Client: The target is muconolactone delta-isomerase, from Actinomycetes.
Target sequence: MRMVMTMQMETEAANRAIADGSLATVMDSMMERVNPEAVYYTTRDGMRTAYVFFELNEPAQMMDVAEPLFVGLKAKIDFAPAMTPDDVRQGMSRLSKR
Starting nanobody, numbered sequentially along the chain: EVQLVESGGGLVQAGGSLRLFCAASGFNVNYFAIAWLRQAPGKRREWVALIEMFDDIKYADSVKDRFTISRDNAKNTVSLQMNSLKPEDTAIYFCARVRAGGFTLWGQGTQVTVSS

Predicted starting complex, target first:
């Protein structure tokens, strides 16, 4: 199932992780675990934010991905299913059959 | 399945140039750190060049100013331009996916031979 993860880094934890080089370690591990389709970096709510699009194969993978980010970056994390335009078309077809 | 495949090796005279390619499949090089390493016969594998996720680049002192690492996201490759080659550059060259504490994926290597 295609997912979007919104990952926001706690500011002081991120500052510390940049300064000591651990940000690279945490991010490299996350990229390996999710093998992302796409990653976008921005700021949101005044925090460094990544939007990560990836394939979730089983629910337990959410813990594998999230726990190192919680510990290493004190991250605020949201997961949601993501739809392509084709997924939206499929959903609309199901609604019309009701 | 994830894979790295090196190419572009060969025989070249001292002072010459070669360009090596590292082709990735099953993952996007844009999101990973990639290194080139080399191993001469009977020697330990040594680090040569690194390109990190945000294109921070580092070279071993022995190749600095002669070698250039670059990433081509459209082709999903990392390349190593090797100029002013010396006989001591003779080795099998490997690309590897990197994380802190080690390497998570290796290619099979490509032979570079520099004749005097």
């Amino acid at each position: 199932m295609r997912m979007v993860m919104t990952m926001q880094m706690e500011t002081e934890a991120a500052n510390r992780a940049i300064a000591d080089g651990s940000l690279a370690t945490v991010m490299d591990s996350m990229m390996e675990r999710v093998n992302p389709e796409a990653v976008y970096y921005t700021t949101r709510d005044g925090m460094r934010t990544a939007y990560v699009f990836f394939e979730l194969n089983e629910p337990a993978q959410m813990m594998d991905v999230a726990e190192p980010l919680f510990v290493g970056l004190k991250a605020k994390i949201d997961f949601a299913p993501a739809m392509t335009p084709d997924d939206v078309r499929q959903g609309m077809s199901r609604l019309s059959k009701r | 399945e994830v894979q790295l495949v090196e190419s572009g090796g060969g025989l070249v005279q001292a002072g010459g140039s070669l360009r090596l390619f590292c082709a990735a499949s099953g993952f996007n090089v844009n999101y990973f750190a990639i290194a080139w390493l080399r191993q001469a016969p009977g020697k330990r594998r040594e680090w040569v060049a690194l390109i990190e996720m945000f294109d921070d680049i580092k070279y071993a002192d022995s190749v600095k100013d002669r070698f250039t690492i670059s990433r081509d996201n459209a082709k999903n490759t990392v390349s190593l331009q090797m100029n002013s080659l010396k006989p001591e550059d003779t080795a099998i060259y490997f690309c590897a996916r990197v994380r802190a504490g080690g390497f998570t994926l290796w290619g099979q290597g490509t032979q570079v031979t520099v004749s005097s």
Both the structures and the verdicts on binding come from computed models, not from measurements.

Client: The starting design is the first incumbent. What does the mutation Ala33Arg, in the binder's CDR1, do?

Consultant: Predicted affinity is higher, so this mutant becomes the incumbent. The binder's Ala33 has no steady contact with the target. Arg33 lies against the target's Asp28 and forms a salt bridge with it. The likely reason is charge: a positive side chain now meets a negative one where there was only a small methyl group.

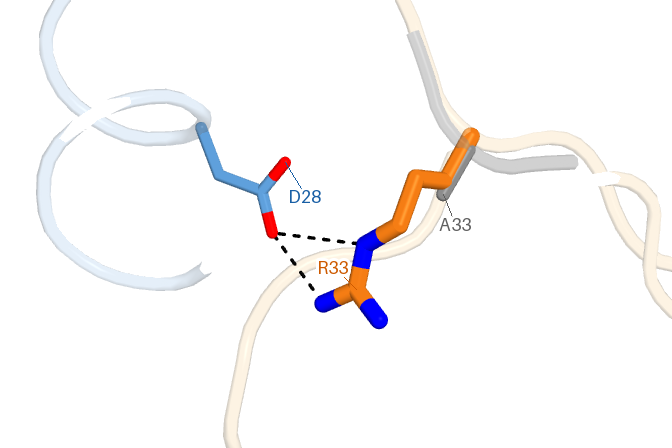
Ala33Arg in close-up, with the old side chain in gray, the new one in orange and the target's Asp28 in blue. Only one of the repeated predictions is pictured each time, with dashes for its possible hydrogen bonds; a bond that most other predictions lack is treated as absent in the text.

Client: Next comes a double mutant, Asn28Ile/Ile57Thr, with one mutation in CDR1 and one in CDR2. How does it fare?

Consultant: It is favored by the calculation and replaces the incumbent. In CDR1, the binder's Asn28 only grazes the target's Asn35, Pro36 and Glu37, whereas Ile28 rests more firmly against Glu37. In CDR2, residue 57 has no steady target contact as either Ile or Thr. Elsewhere, the binder's Ala100 loosens its hold on the target's Thr25. The visible gain is at position 28, perhaps because Ile offers more nonpolar surface, but the mutations arrive together and the credit can't be divided.

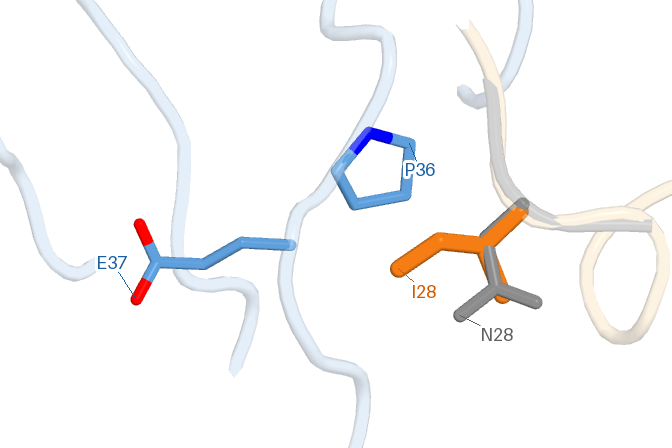
Asn28Ile in close-up, with the target's Pro36 and Glu37.

Client: And Gly26Thr/Ala100Gln, which pairs a CDR1 mutation with one in CDR3?

Consultant: This mutant is predicted to bind more weakly, and the incumbent stays. The contacts don't show why. The backbone of binder residue 26 keeps its hydrogen bond to the target's Asn35 after the change to Thr. Gln100 makes fuller contact with the target's Thr25 than Ala100 does, and the binder's Arg33 also leans closer to Asp28. More contact does not bring a better prediction here, and the pair alone can't say which mutation is responsible.

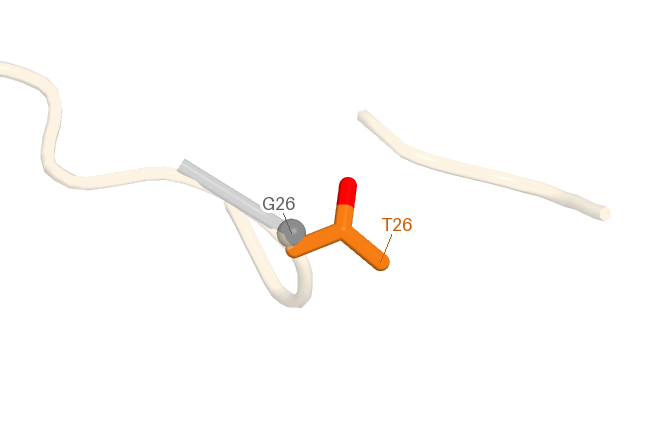
Gly26Thr in close-up; no target residue is close enough to be drawn.

Client: Take position 100 by itself, then, with Ala100Gly. What happens?

Consultant: Predicted affinity is higher, and the mutant takes over as the incumbent. The binder's Ala100 has only a slight contact with the target's Thr25. With Gly100, the binder's backbone at this position forms a hydrogen bond to the target's Asp28. Gly has no side chain to take up room, which may let the backbone come near enough for that bond.

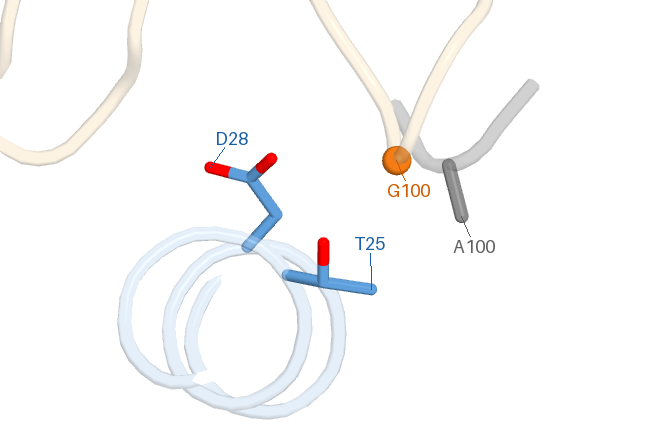
Ala100Gly in close-up, with the target's Thr25 and Asp28.

Client: Back in CDR1, what about Tyr31Phe, which removes a single hydroxyl?

Consultant: The calculation disfavors it, and the incumbent is retained. The binder's Tyr31 lies against the target's Met31, Pro36, Ala38 and Val39, and its side chain hydrogen-bonds to the backbone of Val39. Phe31 keeps all of the nonpolar contact but loses that hydrogen bond. Thr104 in the binder's CDR3 gains contact and a hydrogen bond with the target's Glu32, yet the overall prediction still falls. The lost hydroxyl is the likeliest cause.

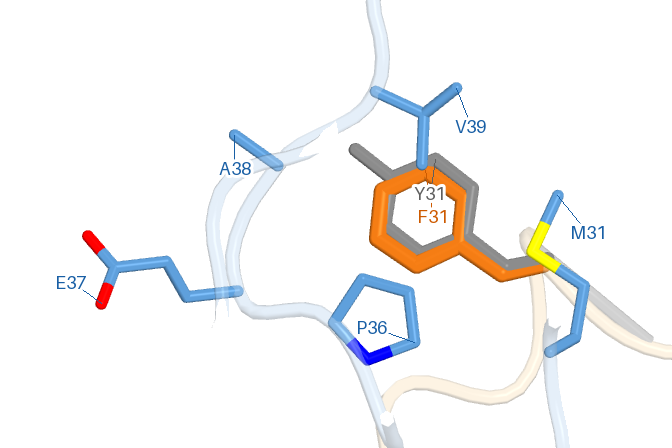
Tyr31Phe in close-up, with the target's Met31, Pro36, Glu37, Ala38 and Val39.

Client: Does Tyr31Ile, which puts an aliphatic side chain at the same position, do any better or worse?

Consultant: It is predicted to bind much more weakly, so the incumbent holds. Tyr31 offers the target both a broad aromatic face and a hydrogen bond to the backbone of Val39. Ile can supply neither. The model does not place Ile31 reliably, so its own contacts can't be read, but the loss of both features is a reasonable inference.

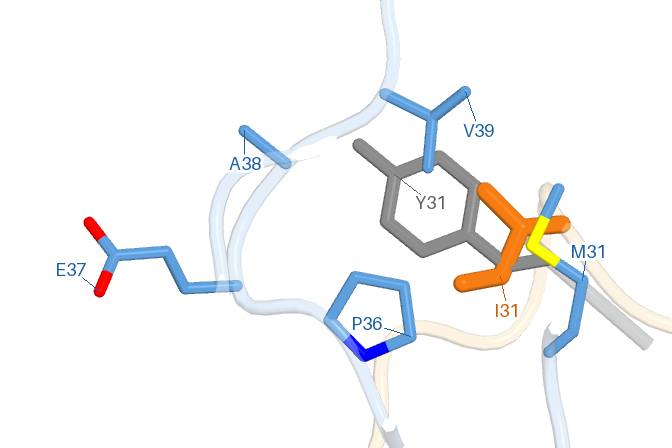
Tyr31Ile in close-up, with the target's Met31, Pro36, Glu37, Ala38 and Val39.

Client: In CDR3, how does Val98His compare with the incumbent?

Consultant: Predicted affinity is much lower, and the mutant is dropped. Little changes in the contacts: Val98 and His98 each make only a light touch on the target's Asp28, while the binder's Arg33 settles closer to that same residue. Nothing at the interface accounts for so large a drop.

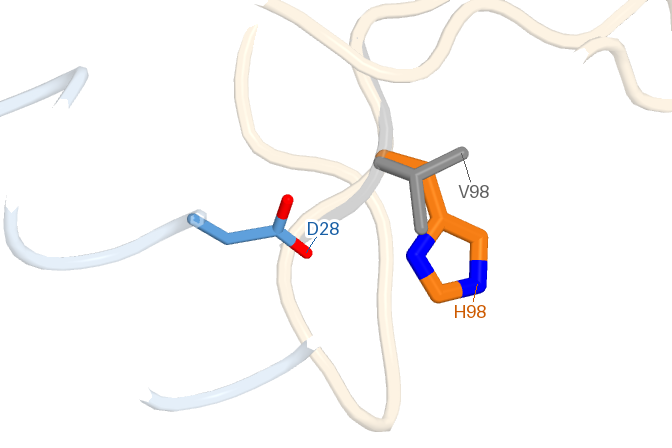
Val98His in close-up, with the target's Asp28.

Client: Met53Ile swaps one nonpolar side chain for another in CDR2. What is the result?

Consultant: The calculation strongly disfavors it, leaving the incumbent in place. The binder's Met53 reaches the target's Met27, Asp28 and Met31; Ile53 has no steady contact with any target residue. Both are nonpolar, so the difference probably lies in size and shape: Ile is shorter and branched, and seems not to extend far enough.

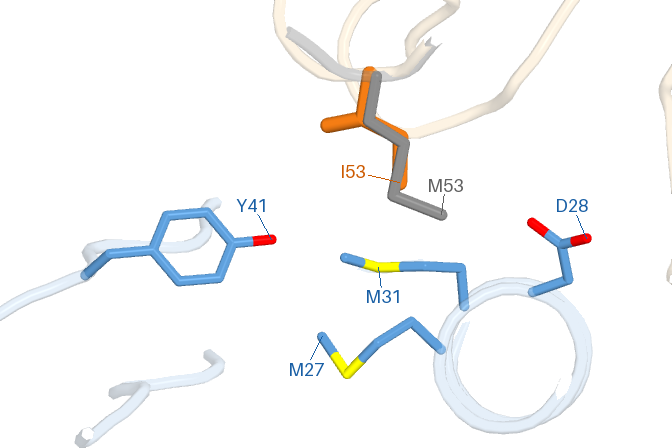
Met53Ile in close-up, with the target's Met27, Asp28, Met31 and Tyr41.

Client: Gly26Thr appears earlier as half of a pair. How does it do alone, now that Gly100 is in the incumbent?

Consultant: It is predicted to bind far more weakly, and the incumbent survives. The contacts again look harmless: the backbone of residue 26 still hydrogen-bonds to the target's Asn35, and the binder's Arg33 adds contact with Asp28. So the mutation is harmful by itself in this background, for a reason the contacts don't reveal. Thr is bulkier than Gly, which may not suit this part of CDR1.

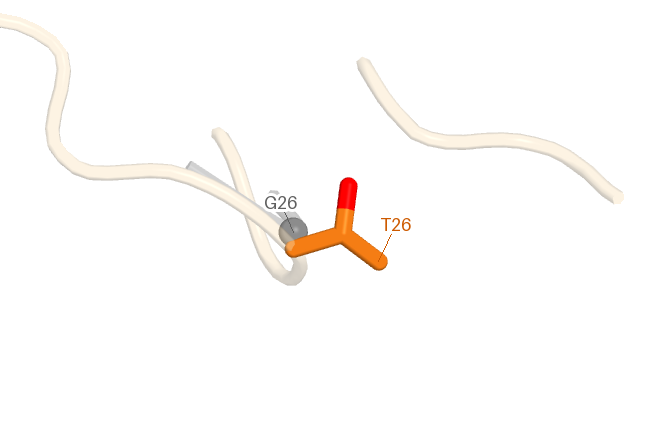
Gly26Thr as a single mutation in close-up; no target residue is close enough to be drawn.

Client: Arg97Lys, in CDR3, keeps the positive charge. Is that enough?

Consultant: No; predicted affinity is much lower, and the incumbent remains. Lys97 still forms a salt bridge with the target's Glu32, as Arg97 does. What disappears is the neighboring salt bridge from the binder's Arg99 to the same Glu32. Arg33 gains contact with the target's Asp28, without rescuing the prediction. Arg has a larger charged group than Lys, and that may help both arginines share one acidic residue.

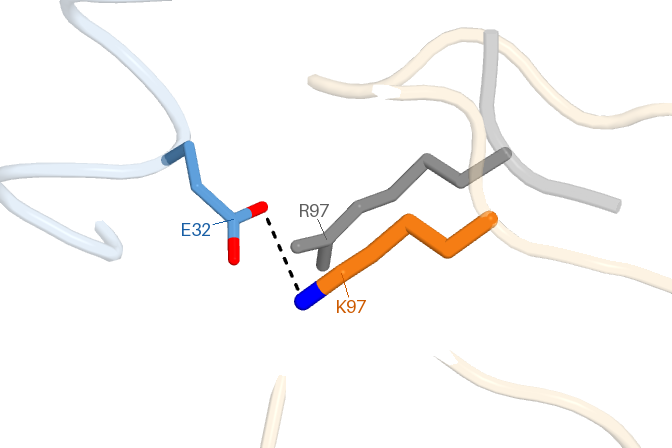
Arg97Lys in close-up, with the target's Glu32.

Client: In CDR2, what does Phe54Tyr do by adding a hydroxyl?

Consultant: The mutant is strongly disfavored by the calculation and does not displace the incumbent. The binder's Phe54 lies against the target's Tyr41. Tyr54 has no dependable position in the model, so its contacts can't be compared. Since Tyr is also aromatic, the added polar group is the likelier problem.

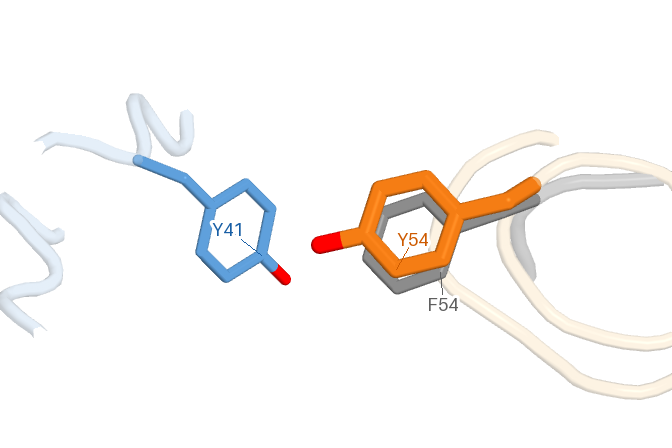
Phe54Tyr in close-up, laid onto the earlier design's pose, with the target's Tyr41.

Client: What if position 28 in CDR1 becomes charged, through Ile28Arg?

Consultant: Predicted affinity is lower, so Ile28 stays in the incumbent. Ile28 makes nonpolar contact with the target's Glu37. The side chain of Arg28 instead hydrogen-bonds to that residue's backbone, and no salt bridge with the acid appears. The polar contact seems a poor trade for the nonpolar one.

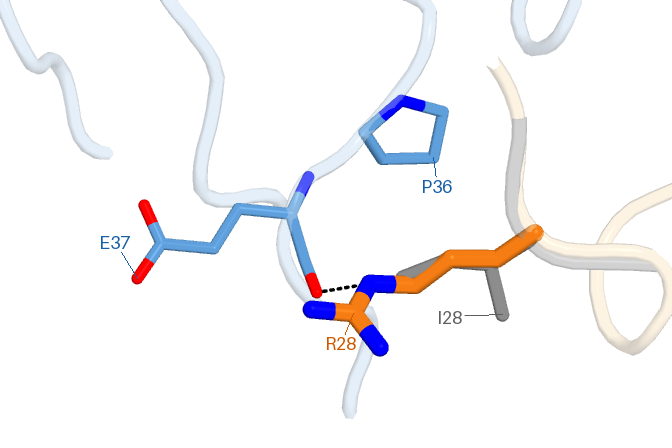
Ile28Arg in close-up, with the target's Pro36 and Glu37.

Client: How does the double mutant Tyr31Leu/Arg33Tyr fare, with both mutations in CDR1?

Consultant: It is predicted to bind much more weakly, and the incumbent is unchanged. Two sets of contacts are at stake: Tyr31's, including the hydrogen bond to the backbone of the target's Val39, and Arg33's salt bridge with Asp28. Neither new side chain can be placed with confidence. Leu lacks the hydroxyl and Tyr lacks the positive charge, so both mutations could hurt, but their shares can't be separated.

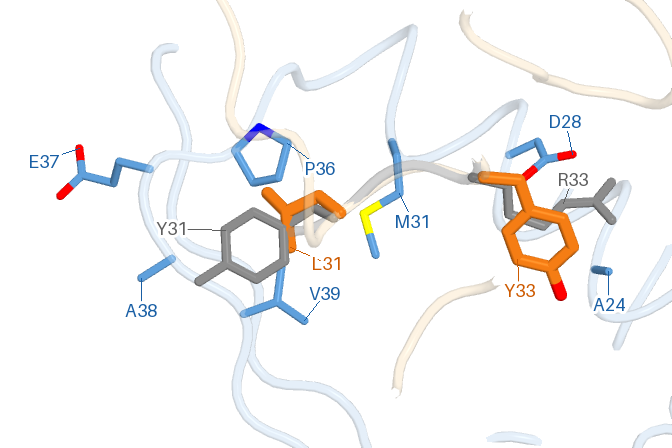
Tyr31Leu/Arg33Tyr in close-up, laid onto the earlier design's pose, with target residues including Asp28, Met31 and Val39.

Client: And Tyr31Asp/Arg99Phe, which spans CDR1 and CDR3?

Consultant: The calculation strongly disfavors this one too, and the incumbent stands. Asp31 would put a negative charge where Tyr31 meets mostly nonpolar target residues, while Phe99 cannot replace Arg99's salt bridge with the target's Glu32. Neither new side chain has a trustworthy position, and the pair doesn't show which mutation costs more.

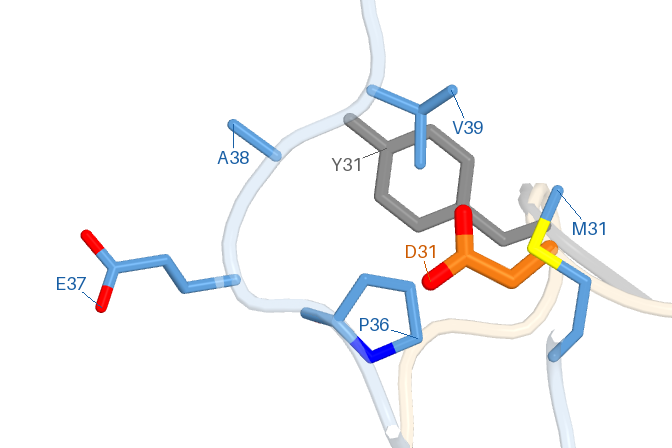
Tyr31Asp in close-up, laid onto the earlier design's pose, with the target's Met31, Pro36, Glu37, Ala38 and Val39.

Client: Position 53 in CDR2 comes up again, this time as Met53Arg. What is predicted?

Consultant: This mutant is predicted to bind more tightly and becomes the incumbent. Arg53 keeps contact with the target's Met27 and Asp28, though not the one with Met31. In return it forms a salt bridge with Asp28, and its side chain hydrogen-bonds to the backbone of Ala24. The binder's Thr104 also gains contact and a hydrogen bond with Glu32. Arg is long like Met but positively charged, which probably suits the acidic Asp28.

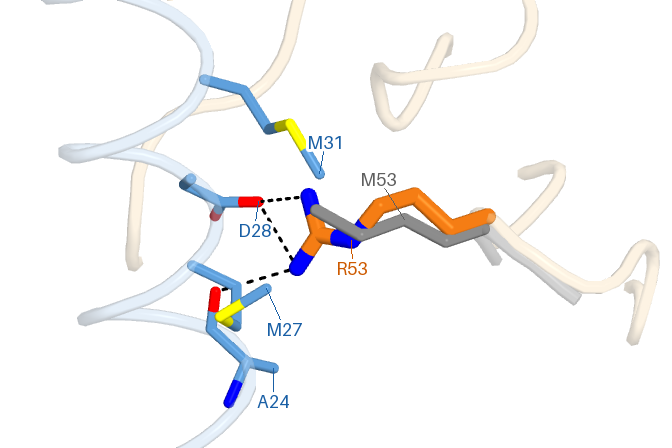
Met53Arg in close-up, with the target's Ala24, Met27, Asp28 and Met31.

Client: What does Phe32Leu do in CDR1?

Consultant: Predicted affinity is far lower, and the incumbent is kept. The binder's Phe32 lies against the target's Met31 and Glu32. Leu32 is not reliably placed, so its contacts remain unknown. Leu is nonpolar too, but smaller and not aromatic, which suggests that the ring matters here.

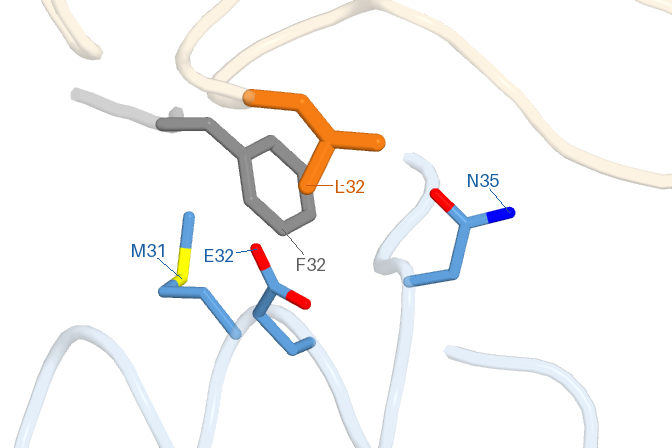
Phe32Leu in close-up, with the target's Met31, Glu32 and Asn35.

Client: Which design is the overall best?

Consultant: The Met53Arg mutant, which carries Asn28Ile, Ala33Arg, Met53Arg, Ile57Thr and Ala100Gly together. Its predicted affinity is far higher than the starting design's.
Best design: EVQLVESGGGLVQAGGSLRLFCAASGFIVNYFRIAWLRQAPGKRREWVALIERFDDTKYADSVKDRFTISRDNAKNTVSLQMNSLKPEDTAIYFCARVRGGGFTLWGQGTQVTVSS

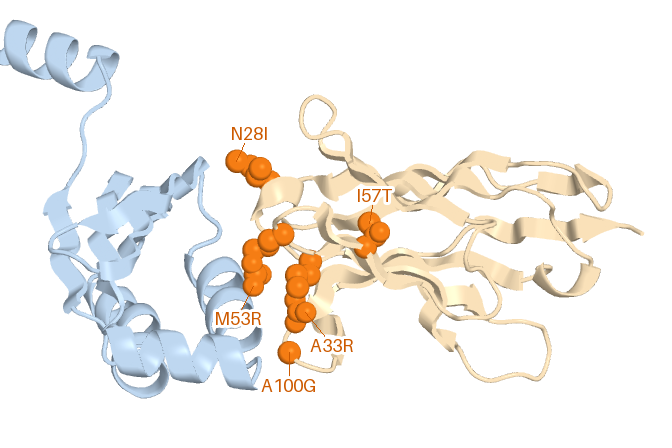
The whole final complex, with the target in pale blue, the binder in pale orange and the side chains that differ from the start as orange spheres.

Client: So what does this target want from a binder?

Consultant: The predictions favor positive charge facing the target's acidic helix residues. Arg33 and Arg53 meet Asp28, while Arg97 and Arg99 meet Glu32. Lys is a poor substitute at 97; the case for Arg99 is less certain, because its only replacement comes with a change at Tyr31.

They also favor aromatic side chains at three binder positions. Tyr31 needs both its ring and its hydroxyl, Phe32 should not shrink to Leu, and Phe54 should not gain a hydroxyl. At position 28, Ile is preferred to Arg; its advantage over Asn is less sure, since that change arrives with Ile57Thr.

Gly suits positions 26 and 100, where the backbone itself bonds to the target. What to avoid is a short, branched side chain at 53, Thr at 26 and His at 98, although the contacts leave the last two unexplained. Keeping a contact, or even adding one, doesn't guarantee a better prediction.